Nanobody design against a SIS domain-containing protein

The target is a protein containing a SIS (sugar isomerase) domain, and the sequence used may represent only one domain of it. The site examined here brings together helix, strand and loop residues from separate stretches of the chain, mixing charged and hydrophobic side chains.

Target sequence: MKARDKFYSAIKGILDGISKDEGANLDKAARIMADAIEAGHLIYVFGTGGHSYICAEEMFYRTGGLVPVNSMLDAGVSLAFGAGRSTWIERLPGYSQRVIKSYGLGEGDVLIVGNAYGINSATIDAAVEGKRLGAKVIAITSPAFSRQIPKDHPARHPSGKNLFELEEVDVVLDNHMPLGDAVVEVEGLEGVKVGPSSTMANAFTINSLVVTVVEMLVERGVEPPVWVSSNMPGGDERNAKYLKKYGPVIKHLL

Starting nanobody (VHH) sequence: QVQLQESGGGLVQAGGSLRLSCAASGHTFSLRAMGWFRQAPGKEREFVGAIILSVGYTSYADSVKDRFTISRDNAKNTVYLEMNNLKPEDTAVYYCAASNSFLIDDDYLKYFEYWGQGTQVTVSS

Predicted starting complex, target first:
């Protein structure tokens, strides 16, 4: 079997597992989001720790995605602005508390915190601060793998807590990400796996959540605020009304 | 737990100006927007304009757009309605309202939870 076929099979298994096992929690998270959207509040997304940043990007400003999303696209935890230092910043207690506060999140809003293992300071502090400010908190993380990280690992928050077990977290979405992220063993490369899985697992979880929210809003008789393709007839006009409506309150939209 | 107090109403001749104030007190930290509504005798309460407190973005009803201006003083938890070139049709009780929502869509009345007692504005011809 070729390495690319092993990669495909591993990714398919992860996505199948999310689809099979996470339905109840996806429904719960989607109800929280649909309630907030219907009440005129915003969804905030904070992705920490390298590729968990994709959670914030994936829900934000794309065809077929939700409009009232104020993603926290912080430079300090973005690989684009310094990959090595982003590792240092995500481990810095108190950093993400300030990030969360600076976006104006508050009562009635929803915070989604995405992190593959759910142990670092940026992740824990974001969830705690989001709840303190009055938001409902949804975690996208891996409980099984959080439990496997030693309590004294230097990546851990000083409290030693895992994101999935925080009382501040209202719903946990398991992204089924394997320990170490990479999924393929290649003959001749001993002790190291290649082919990271987390981006596809997180993007799939995020969009599974989005489509569930849209379905719920339709069932409630609420017109879902959804971006359309600007390359289709009428798309620019439909999107322009949302850009006007939300541009003043969504930090990175304009 | 939020109280709104309007002031500045009164009688003015057509073409004149008035400035209304609304001071918010109580648990104001959760407020996201404040706005003005008005109700003429025998008519439904109608939207005049609103401001998003954090960024200063304003929205107005078409009937007042080029004549009325909303501003804010966040240090005093106060918003203002500057009314210029007043017309007899502007005669109404003006209500201040406040909301915990950022949403600024066509159904503003739905999202405003807190209301003042109103102040009378009368525009004589």
């Amino acid at each position: 079997m070729k390495a690319r076929d092993k990669f495909y099979s591993a990714i398919k298994g992860i996505l199948d597992g999310i689809s099979k096992d996470e339905g109840a929690n996806l429904d719960k998270a989607a109800r929280i989001m649909a309630d907030a959207i219907e009440a005129g509040h915003l969804i905030y997304v904070f992705g920490t720790g390298g590729h968990s940043y994709i959670c914030a990007e994936e829900m934000f400003y794309r065809t077929g995605g939700l409009v009232p999303v104020n993603s926290m696209l912080d430079a300090g935890v973005s690989l684009a602005f310094g990959a090595g230092r982003s590792t240092w910043i995500e481990r810095l207690p108190g950093y993400s508390q300030r990030v969360i506060k600076s976006y104006g999140l508050g009562e009635g809003d929803v915070l989604i915190v995405g992190n593959a293992y759910g142990i670092n300071s940026a992740t824990i502090d974001a969830a705690v601060e989001g709840k303190r400010l009055g938001a409902k908190v949804i975690a996208i993380t891996s409980p099984a793998f959080s439990r496997q990280i030693p309590k004294d690992h230097p990546a851990r928050h000083p409290s030693g807590k895992n994101l999935f077990e925080l009382e501040e977290v209202d719903v946990v979405l398991d992204n089924h990400m394997p320990l170490g992220d990479a999924v393929v063993e290649v003959e001749g490369l001993e002790g190291v796996k290649v082919g990271p899985s987390s981006t596809m697992a997180n993007a799939f979880t995020i969009n599974s959540l989005v489509v569930t929210v849209v379905e719920m809003l339709v069932e409630r008789g609420v017109e879902p605020p959804v971006w359309v393709s600007s390359n289709m007839p009428g798309g620019d006009e439909r999107n322009a009304k949302y850009l006007k409506k939300y541009g003043p309150v969504i930090k990175h939209l304009l | 737990q939020v109280q709104l107090q309007e002031s500045g109403g009164g009688l003015v001749q057509a073409g004149g100006s008035l400035r209304l104030s609304c001071a918010a007190s109580g648990h104001t930290f959760s407020l996201r927007a404040m706005g003005w509504f008005r109700q003429a005798p025998g008519k439904e309460r109608e939207f005049v304009g609103a401001i998003i407190l954090s960024v200063g973005y304003t929205s107005y009803a078409d009937s007042v757009k080029d004549r009325f201006t909303i501003s804010r003083d966040n240090a005093k938890n106060t918003v203002y309605l500057e009314m210029n070139n007043l017309k007899p049709e502007d005669t109404a009780v003006y209500y201040c309202a406040a909301s915990n929502s950022f949403l600024i869509d066509d159904d503003y009345l739905k999202y405003f939870e807190y209301w003042g007692q109103g102040t009378q504005v009368t525009v004589s011809s």

Residues are numbered sequentially along each chain, not by an antibody scheme. All complexes were modeled, so every structure and binding outcome below is a prediction, not a measurement. Each candidate was made from, and compared with, the best design up to that point, called the parent. The starting nanobody had no reliable position on the target.

Candidate 1 combined Asn100→Asp, Phe102→Thr and Tyr111→Phe in the binder's CDR3 loop, and it underperformed the starting design in silico. Neither version settled into a trustworthy complex, so contacts could not explain the difference. The starting design remained the parent.

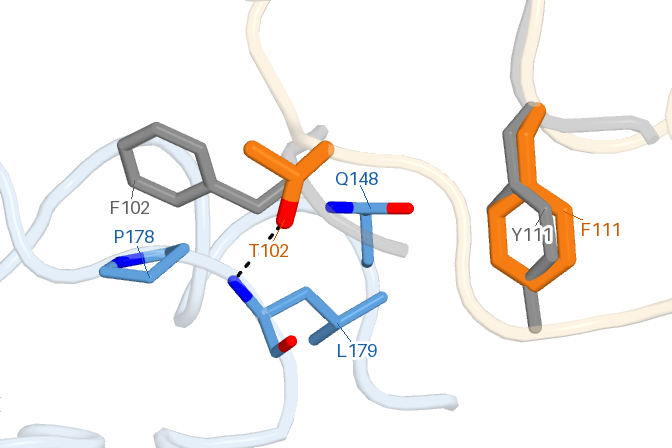
Phe102→Thr and Tyr111→Phe near target Gln148, Pro178 and Leu179, with the old binder laid onto the new pose and, as in all close-ups, old side chains gray, new ones orange and target residues blue. Dashes in these pictures mark polar contacts in a single prediction; the text goes by what most predictions agree on, which may be fewer bonds.

Candidate 2 carried Asp107→Glu in CDR3 and outperformed the parent in silico. The substitution kept the negative charge and lengthened the side chain by a methylene group. The model now had an interpretable pose, but the binder's Glu107 made no consistent contact with the target, leaving the gain unexplained. This candidate became the parent.

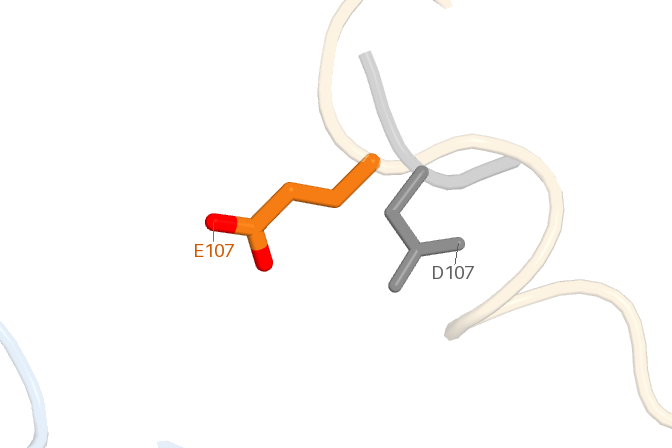
Asp107→Glu, with no target residue near enough to be drawn.

Candidate 3, Phe102→Arg in CDR3, outperformed its parent in the models. Phenylalanine had rested against target Leu42 and Val249. Arginine kept that packing and added a hydrogen bond to target Tyr44 and a salt bridge to target Asp109. In CDR1, the binder's Arg32 also gained hydrogen bonds to target His41 and the backbone of target Glu107. Arginine probably suited this spot because its aliphatic stem could cover the hydrophobic residues while its charged tip reached polar partners that a phenyl ring could not use. The substitution was carried forward.

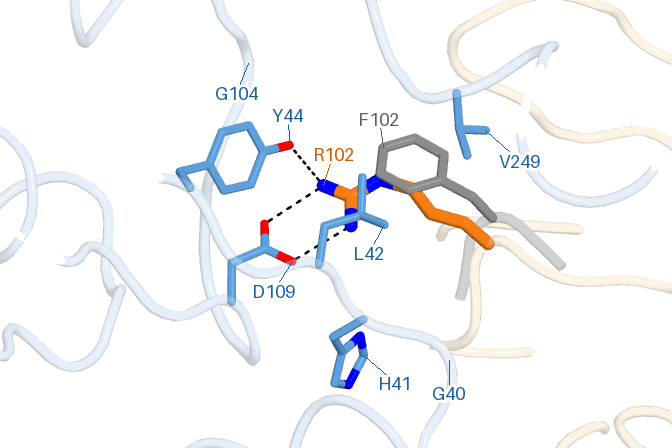
Phe102→Arg among target Leu42, Tyr44, Asp109 and Val249.

Candidate 4 changed CDR3 with Ser101→Phe, Glu107→Asp and Tyr108→Ala, and it underperformed by a wide margin in silico. In the parent, Ser101 hydrogen-bonded to the backbone of target Ala39, the binder's Glu107 by now formed a salt bridge with target Lys245, and Tyr108 lay against target Ala39, Gly40 and Lys245. The candidate had no dependable pose. A bulky ring replacing a hydroxyl, a shorter acid and a lost aromatic surface could each have contributed. None was kept.

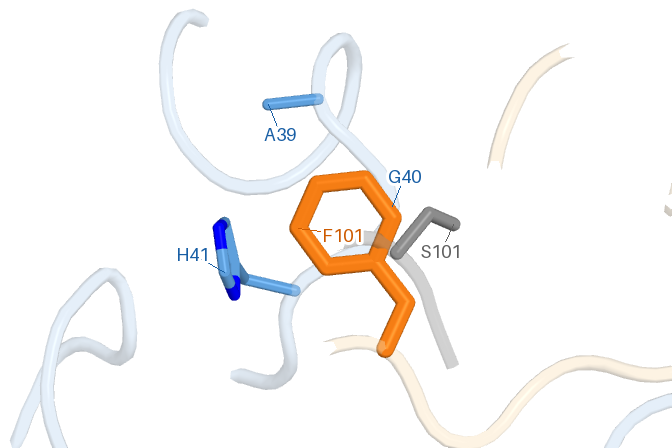
Ser101→Phe beside target Ala39, Gly40 and His41.

With Ser101→Asp, Arg102→Lys and Leu103→Phe, candidate 5 greatly underperformed in the predictions. These CDR3 neighbors had supplied the serine's hydrogen bond, the arginine's network and the leucine's packing against target Gly40, Lys245 and Tyr246. Afterwards the binder could not be placed with confidence. Lysine kept the charge but lacked arginine's broad hydrogen-bonding head, although its effect could not be separated from the other changes. The parent stayed.

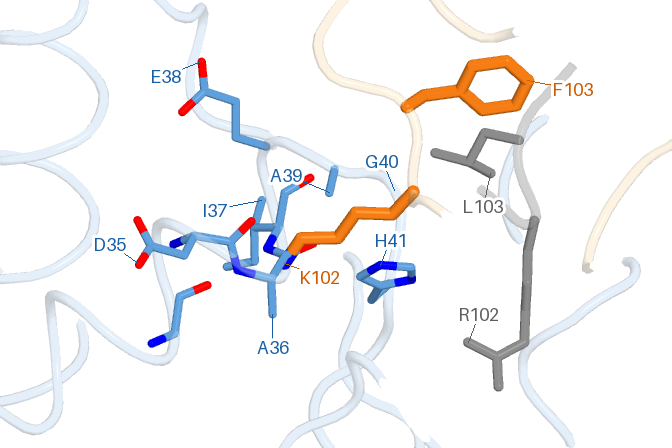
Arg102→Lys and Leu103→Phe near target Ala39, Gly40 and His41, with the variant superimposed on the earlier design's pose.

Candidate 6 introduced Tyr108→His, Tyr111→Leu and Glu113→Lys in CDR3 and outperformed the parent in silico. His108 still packed against target Lys245 but gave up the tyrosine's contacts with Ala39 and Gly40. Tyr111 had hydrogen-bonded to the backbone of target Glu38 and packed on Ala39, whereas Leu111 only grazed that region. Position 113 had no lasting contact in either form. The binder's Leu103 also left target Lys245, and its Glu107 came near the like-charged target Glu223.

These mostly lost contacts did not explain the gain. Smaller side chains may have let the loop seat differently, since Ser101 now packed against target Gly40 and hydrogen-bonded to its backbone, but no single substitution could be credited. All three passed into the new parent.

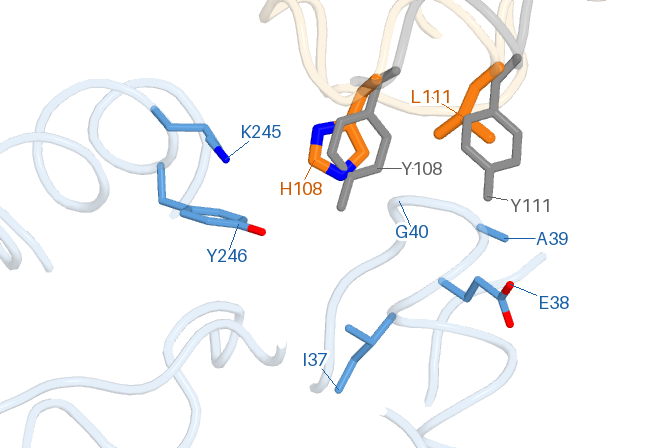
Tyr108→His and Tyr111→Leu near target Glu38, Ala39, Gly40 and Lys245.

His108→Arg in CDR3 made candidate 7, which strongly underperformed in silico. Histidine had packed against target Lys245, while arginine found no steady partner. The binder's Glu107 moved away from target Glu223 but also lost its salt bridge to Lys245, and renewed packing of Leu103 on that lysine did not compensate. A long, positive side chain beside a lysine was probably repelled, disturbing this part of the loop. Histidine was retained.

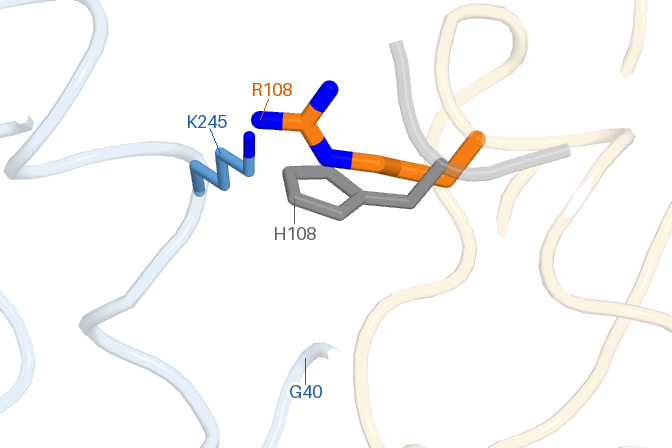
His108→Arg near target Gly40 and Lys245.

Candidate 8 carried Arg32→Val in CDR1 and underperformed severely in the models. The arginine had hydrogen-bonded to target His41 and the backbone of target Glu107, and formed a salt bridge with target Asp109. A short, nonpolar valine could provide none of this, and no reliable pose remained. As a lone substitution, it pointed to Arg32 as an anchor, and the arginine stayed.

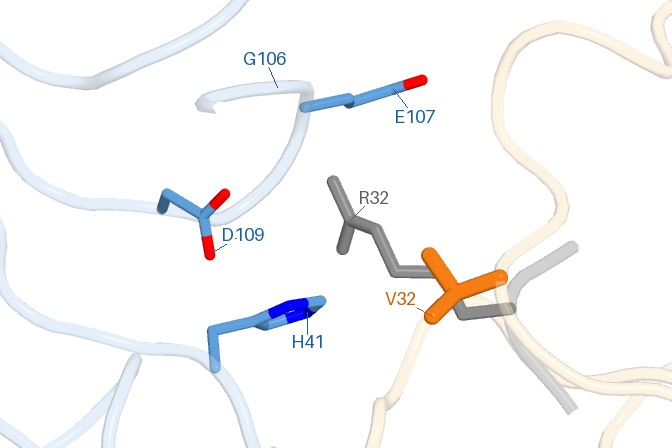
Arg32→Val facing target His41, Glu107 and Asp109.

In candidate 9 the binder's CDR3 received Glu107→His, and the design underperformed in silico. Glutamate had formed a salt bridge with target Lys245 while sitting close to target Glu223, and histidine made no persistent contact. The attraction to the lysine apparently mattered more than relief from the neighboring acid, so glutamate was kept.

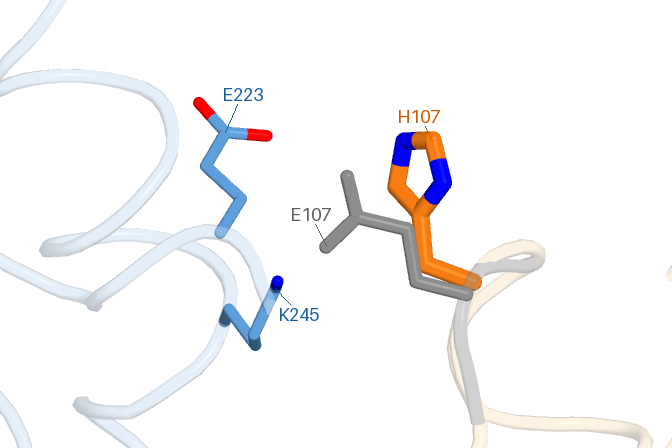
Binder Glu107→His near target Glu223 and Lys245.

Candidate 10, Leu111→Gln in CDR3, underperformed its parent in the predictions. Leucine had only brushed target Glu38, Ala39 and Gly40, whereas glutamine packed against Ala39. The binder's Ser101 lost its packing and hydrogen bond at target Gly40 and bonded to the Ala39 backbone instead. Meanwhile Arg102 gained a backbone-to-backbone hydrogen bond with Gly40, and Leu103 regained target Lys245. The added contacts did not help, suggesting that the way the loop sat mattered more. Leucine remained.

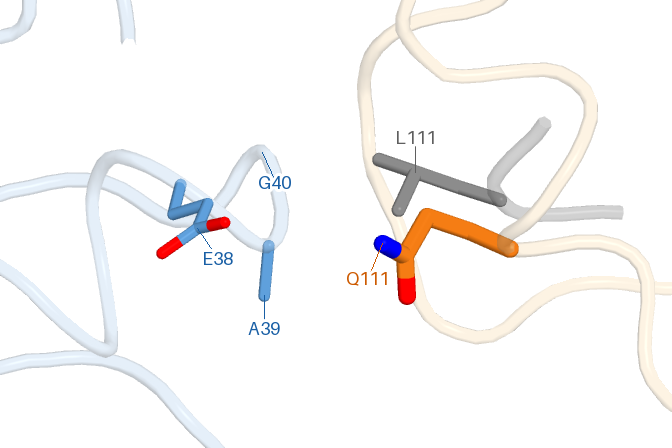
Leu111→Gln beside target Glu38, Ala39 and Gly40.

Ser101→Asp alone, in CDR3, gave candidate 11, which underperformed heavily in silico. Serine had fitted against target Gly40 and hydrogen-bonded to its backbone, and with aspartate the model yielded no credible complex. A larger, charged group was probably hard to accommodate so close to the target's main chain. This substitution might by itself have accounted for the result of candidate 5. It was discarded.

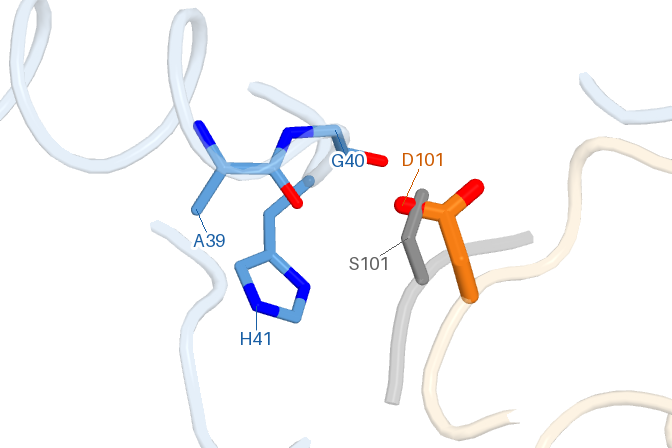
Ser101→Asp next to target Ala39, Gly40 and His41.

Candidate 12 carried Leu111→Asp in CDR3 and underperformed in silico. Leucine's light touch on target Glu38, Ala39 and Gly40 gave way to no stable contact. As with glutamine, the binder's Ser101 lost its hold on target Gly40, while Arg102 bonded to that glycine through its backbone and Leu103 packed on target Lys245. The similar response to two polar replacements suggested that leucine helped position the loop. The parent was unchanged.

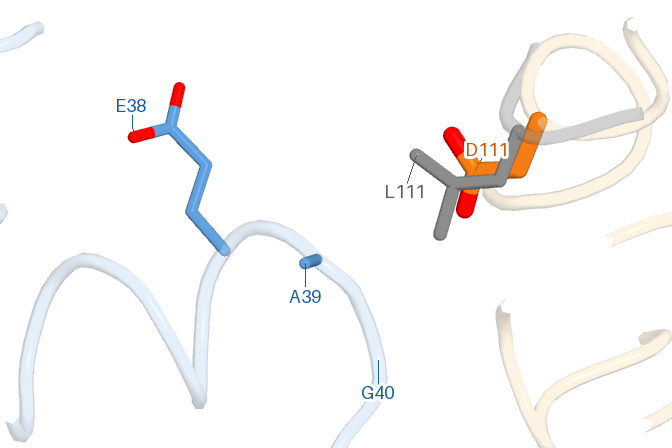
Leu111→Asp near target Glu38, Ala39 and Gly40.

Candidate 13 joined Ser30→Tyr in CDR1 with Ser101→Gln and Leu103→Ile in CDR3, and its modeled complex greatly underperformed the parent's. Ser30 had just reached target Glu107, Ser101 had sat on target Gly40, and Leu103 had packed against Gly40 and target Tyr246. No confident placement survived. Enlarging position 101 was a plausible cause, but the added ring and the differently branched isoleucine could not be excluded. All were dropped.

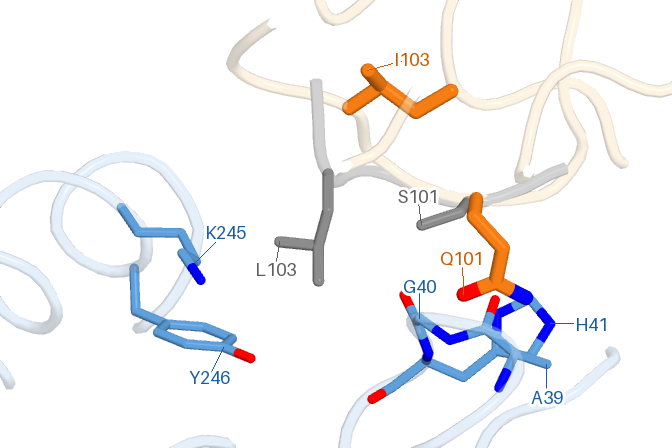
Ser101→Gln and Leu103→Ile near target Gly40, Lys245 and Tyr246, with the variant overlaid on the earlier design's pose.

Candidate 14 combined Arg32→Glu in CDR1 with Ser101→Glu and Leu111→Gly in CDR3, and it underperformed markedly in silico. The pose became unreliable. The substitutions put a negative charge where arginine had paired with target Asp109, a long acid where serine had met target Gly40, and no side chain where leucine had skimmed the target. Each was a plausible liability, though their shares were unknown, and the parent stood.

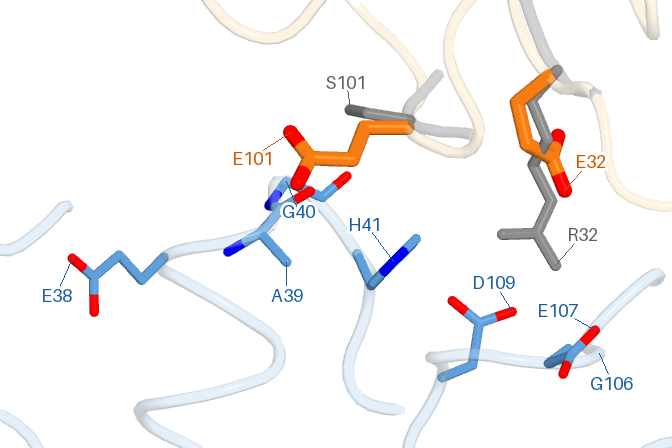
Arg32→Glu and Ser101→Glu near target Gly40, His41, Glu107 and Asp109, with the variant laid onto the earlier design's pose.

Phe29→His in CDR1 gave candidate 15, which roughly matched the parent in silico. Both rings made only glancing contact with target Glu107, consistent with a peripheral position where this change in polarity mattered little. Phenylalanine was kept.

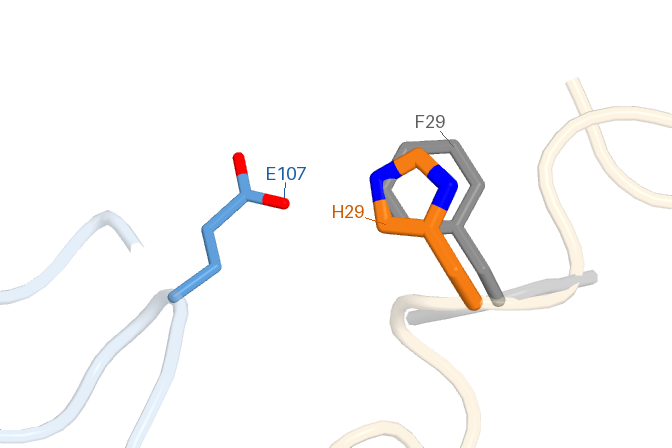
Phe29→His near target Glu107.

Candidate 16, Ser101→Asn in CDR3, underperformed by a large margin in the models. Asparagine kept the serine's packing and backbone hydrogen bond at target Gly40 and added a bond to the Ala39 backbone, while the binder's Glu107 moved away from target Glu223. These seemingly favorable changes did not explain the drop. Since every replacement tried at position 101 was larger than serine, limited room was a reasonable inference. Serine stayed.

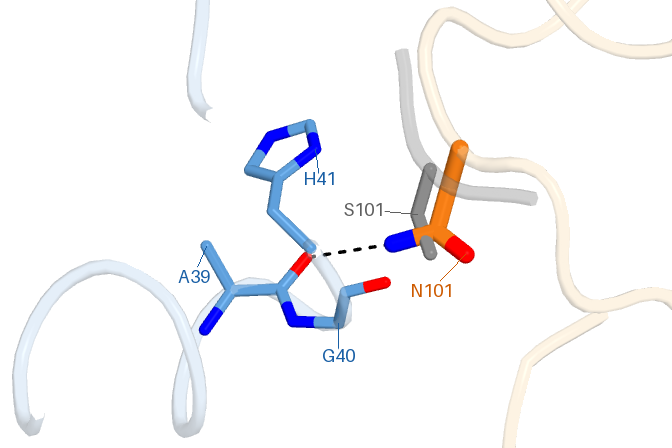
Ser101→Asn against target Ala39, Gly40 and His41.

Candidate 17 carried Arg102→Met in CDR3 and sharply underperformed in silico. Methionine still packed against target Val249, but it lost the arginine's packing on Leu42, hydrogen bonds to Tyr44 and the Gly104 backbone, and salt bridge to Asp109. The binder's Ile52 in CDR2 also lost contact with target Val249. As with phenylalanine, a hydrophobic side chain seemed to meet only part of this spot's needs. Arginine was retained.

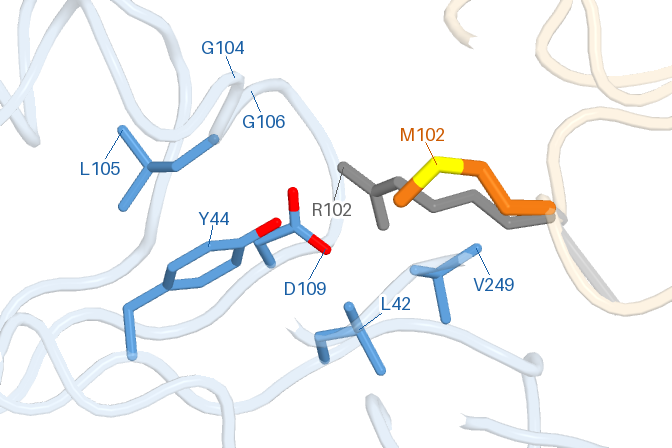
Arg102→Met among target Leu42, Tyr44, Gly104, Asp109 and Val249.

The best design overall was candidate 6, carrying Phe102→Arg, Asp107→Glu, Tyr108→His, Tyr111→Leu and Glu113→Lys. It far outperformed the starting nanobody in silico and had a confidently predicted interface.

Final sequence: QVQLQESGGGLVQAGGSLRLSCAASGHTFSLRAMGWFRQAPGKEREFVGAIILSVGYTSYADSVKDRFTISRDNAKNTVYLEMNNLKPEDTAVYYCAASNSRLIDDEHLKLFKYWGQGTQVTVSS

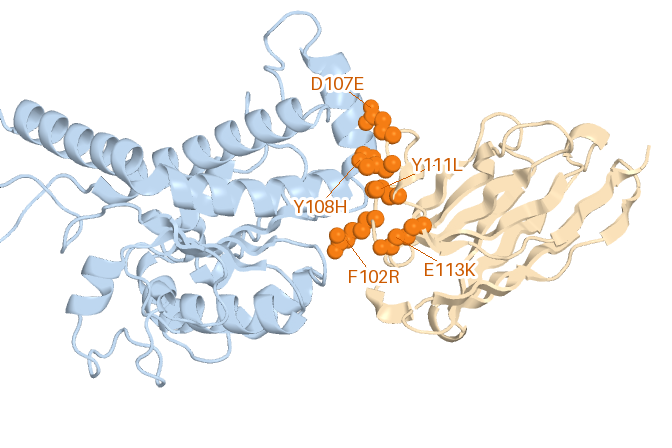
The whole final complex, with the target pale blue, the binder pale orange and side chains that differ from the start shown as orange spheres.

The predictions favored arginines at binder positions 32 and 102, both pairing with target Asp109 and hydrogen-bonding to its surroundings, with Arg102 also covering target Leu42 and Val249. They favored a small serine at 101 against target Gly40. Around target Lys245, the preferred arrangement had glutamate at binder position 107 and histidine at 108, alongside a salt bridge from the binder's Asp105. Leucine at 111 was preferred to glutamine or aspartate despite its slight contact. The binder's Leu103 on target Gly40 and Tyr246, Ile52 on Val249 and Tyr57 on Pro248 completed the modeled interface, though neither they nor Asp105 were varied on their own. The models disfavored nonpolar replacements for either arginine, larger side chains at 101, loss of the acid at 107, and arginine at 108 beside the target's lysine.